# Nanobody design against a SecDF P1 head subdomain protein

The target is a SecDF P1 head subdomain domain-containing protein from Hyphomicrobiales.

Target sequence: MRLHFALAIGAWIGAATASVFADPLSLSVTKAQATIDPGTGLPVLNLELTPDSRTAFGVWTSDLVGKQITVSIDGIPVISPVVREPIRAGKLQISGDSSMKQLQDWAQRITEGQSKIAVDLKTD

Starting nanobody, numbered sequentially along the chain: DVQLVESGGGLVQPGGSLRLSCAASESIISIYLLAWYRQGPGEQRELVAVINKDGSAGYADSVKGRFTISRDNAKNMVYLLMSNLRPEDTAVYYCNRFLGTPWGQGTQVTVSS

This is the structural model for those sequences.
């Protein structure tokens, strides 16, 4: 029970809720590419993780089957899927309402190291 | 913030074994991913192993089958059992949260060739 709240907060108090929610996991990406999903016809962003992030993500998701997580780009939530099985392949696909242009911009920024990917347990 | 202090390094011959320990200043039960990293001379720090809260673990390809990470949440300890050591395992070993900062002082492992 280490709920630093948190909250609490004041200037220096950054410890809100420490996130009773989870320790966000940063992910490093070797390749990002926006494509059209042939099954839906919709734009998707495909991410290929570095070997270290693939290993960490597989281990992180192994305890989260059935839970909802949030994928964020530069701190902005973009999708919140439910984990159906541990994700060990080191590949992640972002689908949703984003346009191809937006996904291409993210793909470029991620590839250039200008944008960061993180995952976190979604709280309700 | 939790402090993590590494120990157990030393000089061993090729083929030997060592167990590294990592003592935490506070409870680690809520920390999802704890990891061991290493940095050889003139090299970048690299992930060696990572362990989740439930004890499931992952390893870098270079150490898979030879190293075992474990954690004891009740004792606030993380361990790395290293077997069949090779000269290329020579490095300073660090314990941290996955992609955490800051780094501790580490513990030196030297495998003589």
């Amino acid at each position: 029970m280490r709920l630093h709240f948190a909250l609490a907060i004041g200037a220096w108090i950054g410890a809100a809720t420490a996130s009773v929610f989870a320790d966000p996991l940063s992910l490093s990406v070797t390749k990002a590419q926006a494509t059209i999903d042939p099954g839906t016809g919709l734009p998707v962003l495909n991410l290929e993780l570095t070997p270290d992030s693939r290993t960490a993500f597989g281990v992180w998701t192994s305890d989260l089957v059935g839970k909802q997580i949030t994928v964020s780009i530069d701190g902005i939530p973009v999708i919140s899927p439910v984990v159906r099985e541990p994700i060990r392949a080191g590949k992640l696909q972002i689908s949703g309402d984003s346009s191809m242009k937006q996904l291409q911009d993210w793909a470029q920024r991620i590839t250039e190291g200008q944008s960061k990917i993180a995952v976190d347990l979604k709280t309700d | 913030d939790v402090q993590l202090v590494e120990s157990g390094g030393g000089l061993v011959q090729p083929g030997g074994s060592l167990r590294l320990s990592c003592a935490a200043s506070e409870s680690i039960i809520s920390i999802y991913l704890l990891a061991w990293y290493r940095q050889g001379p003139g090299e970048q720090r690299e992930l060696v192993a990572v362990i989740n809260k439930d004890g499931s673990a992952g390893y870098a390809d270079s150490v898979k089958g030879r190293f075992t990470i474990s954690r004891d949440n009740a004792k606030n300890m993380v361990y790395l059992l290293m077997s069949n050591l090779r000269p290329e395992d020579t490095a300073v070993y660090y314990c941290n949260r996955f992609l955490g900062t800051p780094w501790g002082q580490g513990t030196q492992v030297t495998v003589s060739s």

All structures here are computed, so every binding effect is a prediction rather than a measurement.

## Step 1: Ile29Val + Val50Tyr

The prediction for Ile29Val + Val50Tyr is a large setback, with no reliable pose. In the starting nanobody, Ile29 (CDR1) makes no stable contact, while Val50 (CDR2) rests against target Val59. Tyrosine may be too bulky there, but the mutations cannot be separated. The starting sequence remains the working design.

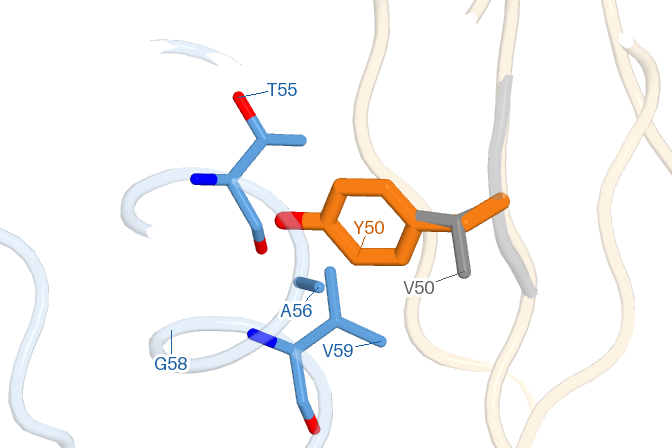
Val50Tyr overlaid on the earlier pose near target Thr55, Ala56 and Val59, with the old side chain gray, the new one orange and target residues blue. These views use one predicted model apiece and draw its polar contacts as dashes; a bond that most other predictions lack is treated as absent in the text.

## Step 2: Lys53Arg

Lys53Arg is predicted to enhance affinity. In CDR2, lysine has no lasting contact, and arginine only grazes target Asp63. The benefit may be indirect: binder Tyr32 leaves target Leu64 and gains packing and a backbone hydrogen bond with target Asp23. Arg53 enters the working design.

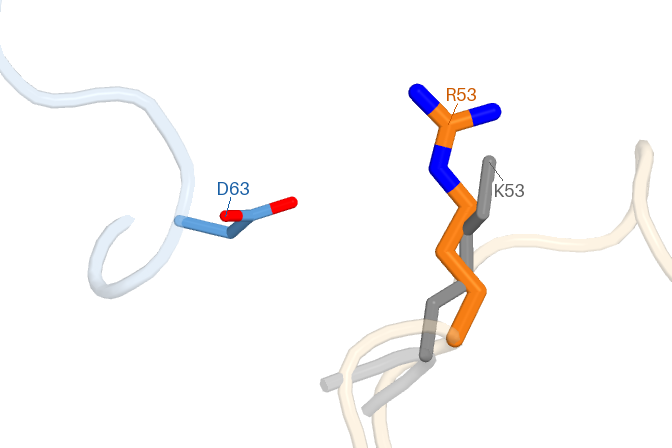
Lys53Arg beside target Asp63.

## Step 3: Asn52Thr

The Asn52Thr variant is predicted to bind less avidly than the working design. Asn52, in CDR2, hydrogen-bonds to the backbone of target Val59. Threonine keeps the Val59 packing but bonds to target Asp63 instead. With other contacts both gained and lost, the cause is unclear. Asn52 stays.

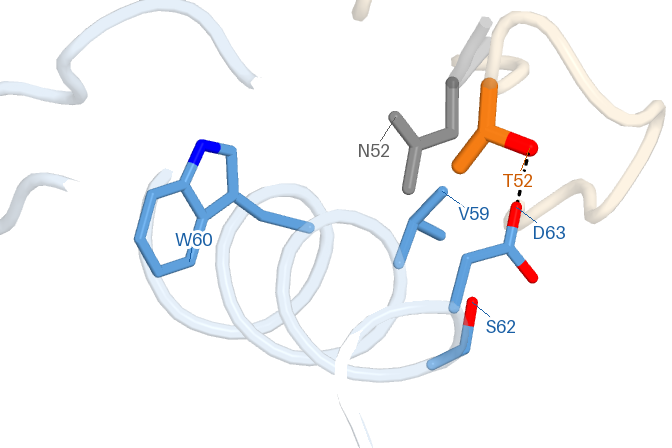
Asn52Thr with target Val59, Ser62 and Asp63.

## Step 4: Leu99Gln

If Leu99Gln is made, binding is expected to improve. Leu99, in CDR3, lies against target Ser26. Glutamine preserves that contact and adds a hydrogen bond to the Ser26 backbone, suggesting that this loop suits a polar partner. Binder Tyr32 also gains a bond to the backbone of target Trp60. Gln99 is carried forward.

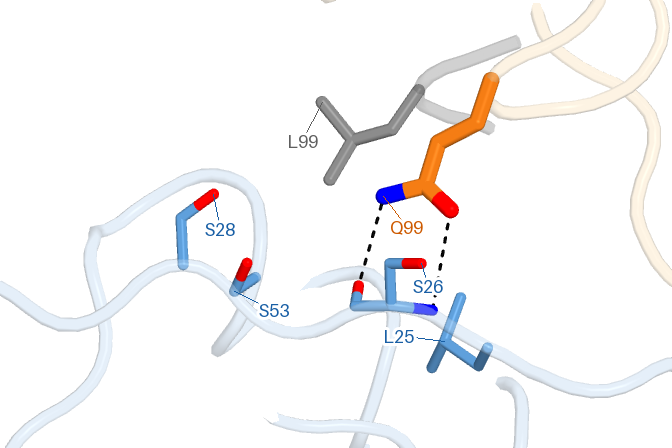
Leu99Gln near target Leu25 and Ser26.

## Step 5: Leu33Asp

Introduced into the working design, Leu33Asp produces a large loss in predicted binding and leaves no dependable pose. Leu33, in CDR1, contacts target Val59 and Trp60. Burying a carboxylate against these hydrophobic side chains is probably costly, so leucine is retained.

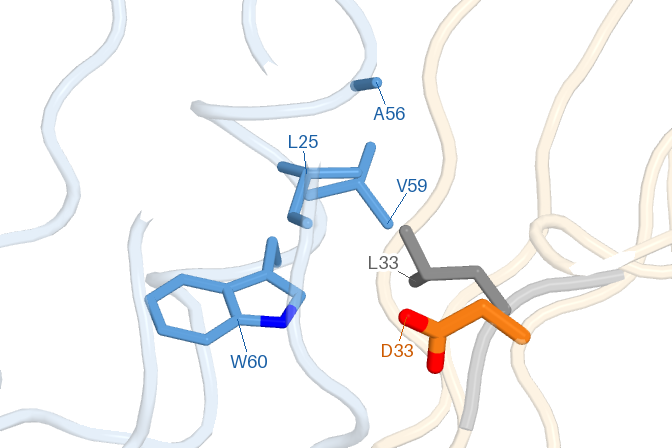
Leu33Asp overlaid on the earlier pose near target Val59 and Trp60.

## Step 6: Ile31Lys + Asn52His

Ile31Lys + Asn52His is a major predicted setback, and no pose is convincing. Ile31 (CDR1) only brushes target Asp23, whereas Asn52 hydrogen-bonds to target Ser62 and the Val59 backbone. A histidine ring may crowd that site, though the lysine could also be responsible. Neither is kept.

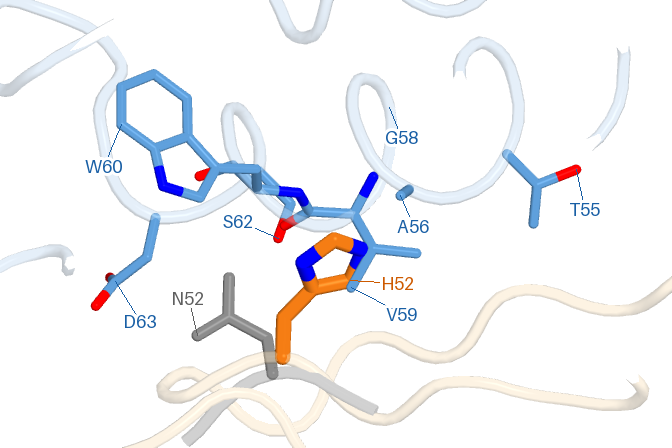
Asn52His overlaid on the earlier pose near target Val59, Ser62 and Asp63.

## Step 7: Ser30Tyr

Ser30Tyr is predicted to roughly preserve affinity. This CDR1 position trades a glancing contact with target Asp23 for one with target Phe21, so it appears peripheral. Binder Arg53 gains a salt bridge to target Asp63, while binder Leu33 loses target Val59. Ser30 stays.

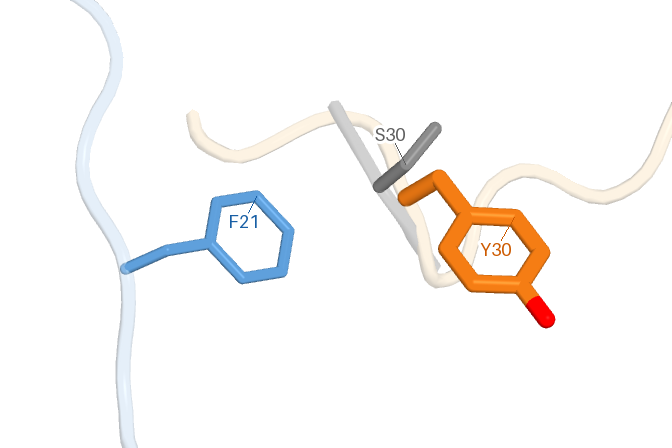
Ser30Tyr beside target Phe21.

## Step 8: Asn52Ser + Arg97His

The Asn52Ser + Arg97His variant is predicted to bind more avidly than the working design. Ser52 replaces asparagine's bonds to target Val59 and Ser62 with one to target Asp63. Binder Ser56 also switches to Asp63, giving that carboxylate two hydroxyl partners, and binder Arg53 settles against target Phe21.

Arg97 (CDR3) initially formed a salt bridge with target Asp23, but by now has no persistent contact, and histidine makes none. Both mutations are carried forward. Neither can be credited alone, especially as Thr52 also reached Asp63 and fared worse.

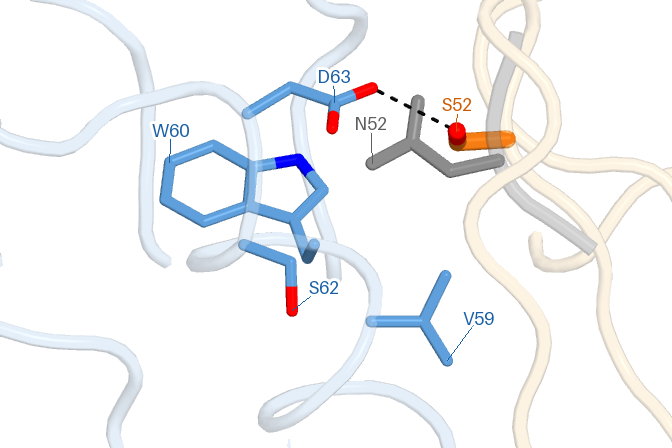
Asn52Ser with target Val59, Ser62 and Asp63.

## Step 9: Ser56Ile + Gln99Asn

With Ser56Ile + Gln99Asn, binding is expected to be poorer. Isoleucine, in CDR2, touches target Ser62 but cannot keep serine's hydrogen bond to target Asp63. Gln99 now bonds to the backbone of target Pro24, and the shorter asparagine uses that of Ser26. The missing hydroxyl is a plausible but unisolated cause. The pair is dropped.

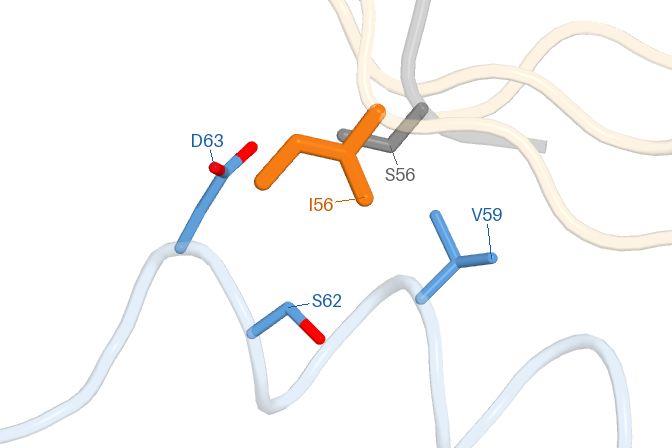
Ser56Ile near target Ser62 and Asp63.

## Step 10: Gln99Glu

Gln99Glu produces essentially no net change in predicted binding. Glutamate exchanges the bond to the target's Pro24 backbone for bonds to its Ser26 backbone and side chain. This loop seems to accept more than one polar arrangement. Gln99 remains.

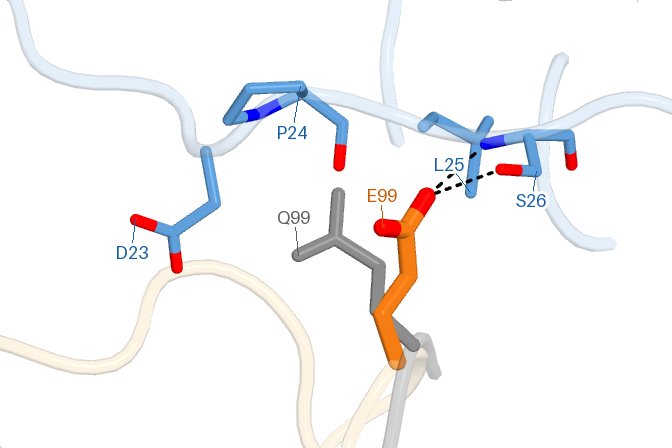
Gln99Glu with target Pro24 and Ser26.

## Step 11: Leu33Ala + Tyr59Pro

The forecast for Leu33Ala + Tyr59Pro is a severe setback, with no trustworthy pose. Alanine removes most of the side chain that meets target Trp60. Binder Tyr59 (CDR2) only skims target Thr55, but proline could distort the nanobody's strand. Either might explain the result, and both are discarded.

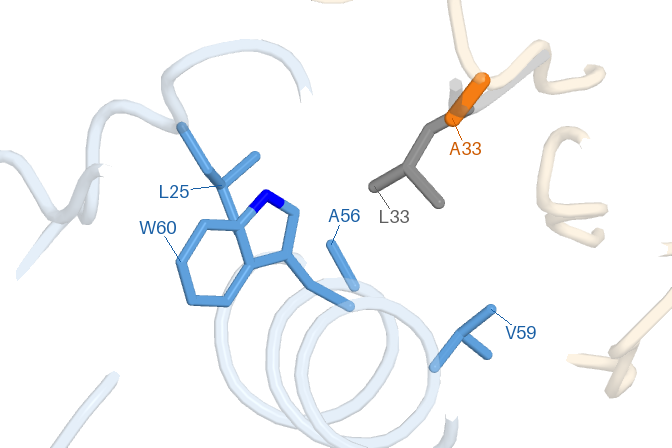
Leu33Ala overlaid on the earlier pose near target Val59 and Trp60.

## Step 12: Tyr32Val

Tyr32Val is predicted to lower affinity. Tyr32, in CDR1, contacts target Ala22, Trp60 and Asp63 and makes hydrogen bonds with Asp23 and the Trp60 backbone. Valine scarcely reaches Trp60. Spanning these residues apparently takes a larger side chain, and tyrosine stays.

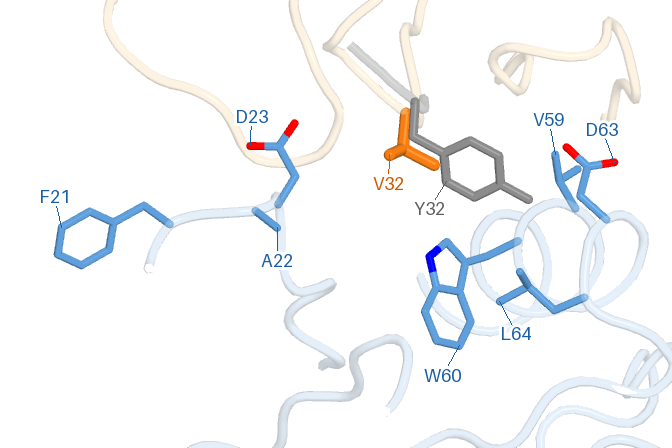
Tyr32Val among target Ala22, Asp23, Trp60 and Asp63.

## Step 13: Asp54Leu + Gly58Thr

The Asp54Leu + Gly58Thr variant is predicted to bind far less avidly than the working design. Both sites are in CDR2. Leucine removes a like charge beside target Asp63, and threonine presses on target Thr55, which glycine hardly touches.

These changes look reasonable, yet binder Tyr32 loses its bond to target Trp60, and framework Leu47 loses its backbone bond to target Asp52. Added bulk may unseat the interface, though neither mutation is isolated. The pair is not adopted.

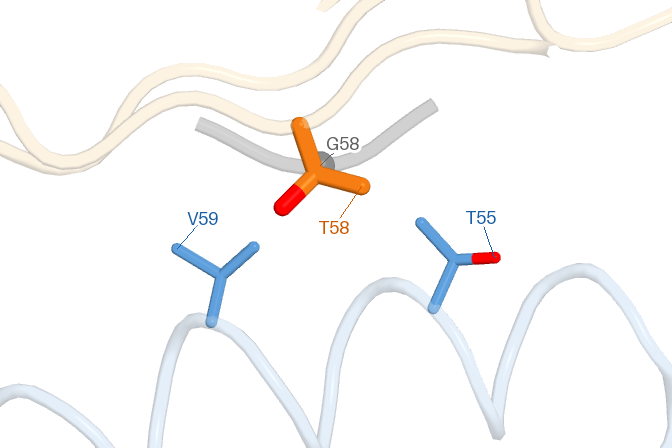
Gly58Thr beside target Thr55 and Val59.

## Step 14: Tyr32Arg + Val50Trp

If Tyr32Arg + Val50Trp is made, binding is expected to be much poorer. Arg32 forms salt bridges with target Asp23 and Asp63, while Trp50 keeps valine's contact with target Val59 but loses Thr55. The pose shifts, separating binder Leu47 from target Asp52 and breaking binder Ser52's bond to Asp63. The new salt bridges may not offset a poorer fit. The working design is unchanged.

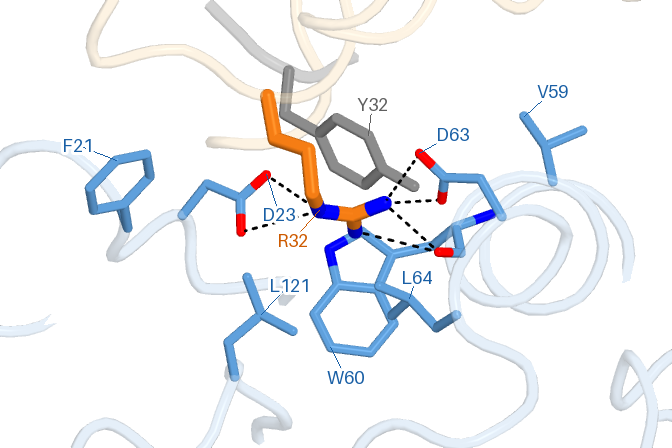
Tyr32Arg with target Asp23, Trp60 and Asp63.

## Step 15: Leu33Phe

Leu33Phe produces a large loss in predicted binding. Leucine now contacts only target Trp60, whereas phenylalanine also reaches Leu25, Ala56 and Val59. However, neighboring binder Tyr32 loses its bond to the Trp60 backbone. The site may require leucine's size and shape as well as its hydrophobicity. Leu33 stays.

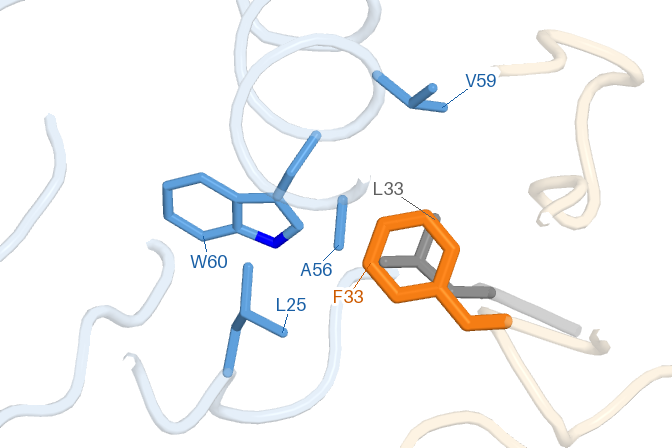
Leu33Phe among target Leu25, Ala56, Val59 and Trp60.

## Step 16: Gly58Arg + Phe98Leu

The predicted result of Gly58Arg + Phe98Leu is a large setback, without a credible pose. Binder Gly58 lies close to target Thr55 and Val59, where arginine may not fit. Phe98 (CDR3) covers target Leu25 and Ala56, which leucine may do less well. The effects cannot be separated, and neither mutation is kept.

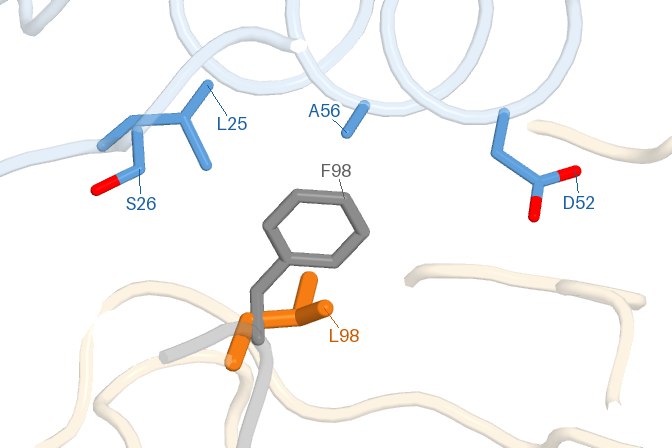
Phe98Leu overlaid on the earlier pose near target Leu25 and Ala56.

## Step 17: Val50Met

Val50Met is predicted to lower affinity sharply. Methionine keeps the contact with target Val59 but trades Thr55 for Ala56, and binder Leu47 loses its backbone bond to target Asp52. Together with the tyrosine and tryptophan variants, this suggests little room beyond valine, which is retained.

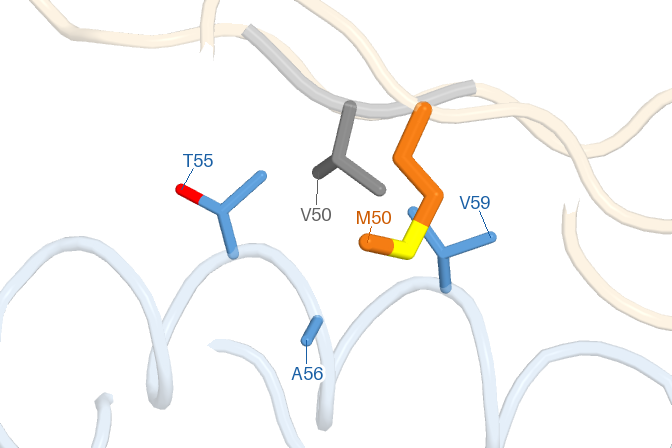
Val50Met with target Thr55, Ala56 and Val59.

## The final design

The best design is the one from step 8, carrying Asn52Ser + Lys53Arg + Arg97His + Leu99Gln. It is predicted to bind far better than the starting nanobody, and its interface is modeled with confidence.

Final sequence: DVQLVESGGGLVQPGGSLRLSCAASESIISIYLLAWYRQGPGEQRELVAVISRDGSAGYADSVKGRFTISRDNAKNMVYLLMSNLRPEDTAVYYCNHFQGTPWGQGTQVTVSS

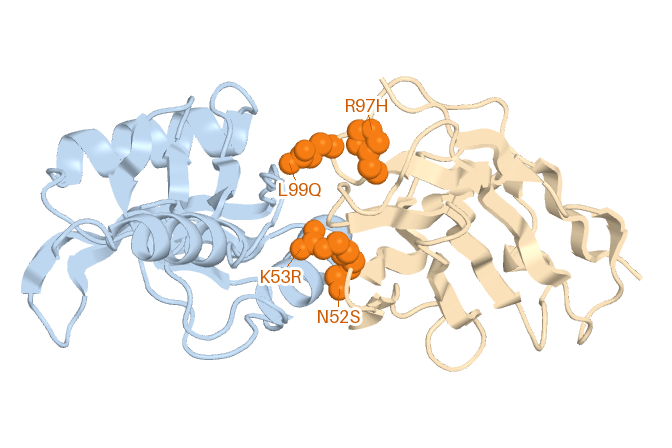
The final complex, with the target pale blue, the binder pale orange and side chains that differ from the start as orange spheres.

## What this target wants from a binder

The predictions favor closely fitted hydrophobic contacts: binder Tyr32 and Leu33 against target Trp60, and compact Val50 against target Thr55 and Val59. Binder Phe98 covers target Leu25 and Ala56, though it was never varied alone.

Around these, they favor polar partners. Binder Ser52 and Ser56 offer small hydroxyl side chains to target Asp63, Arg53 meets target Phe21, and glutamine or glutamate at binder position 99 bonds to the target's Pro24–Ser26 loop. The framework also takes part, with Leu47 on target Asp52 and Asp61 in a salt bridge with target Arg54.

In the binder, the predictions argue against shrinking position 32, placing a charge or aromatic ring at 33, enlarging 50, or using threonine at 52. Evidence from paired mutations also suggests keeping glycine at 58. Extra contacts and salt bridges do not ensure better predicted binding when they disturb the existing fit.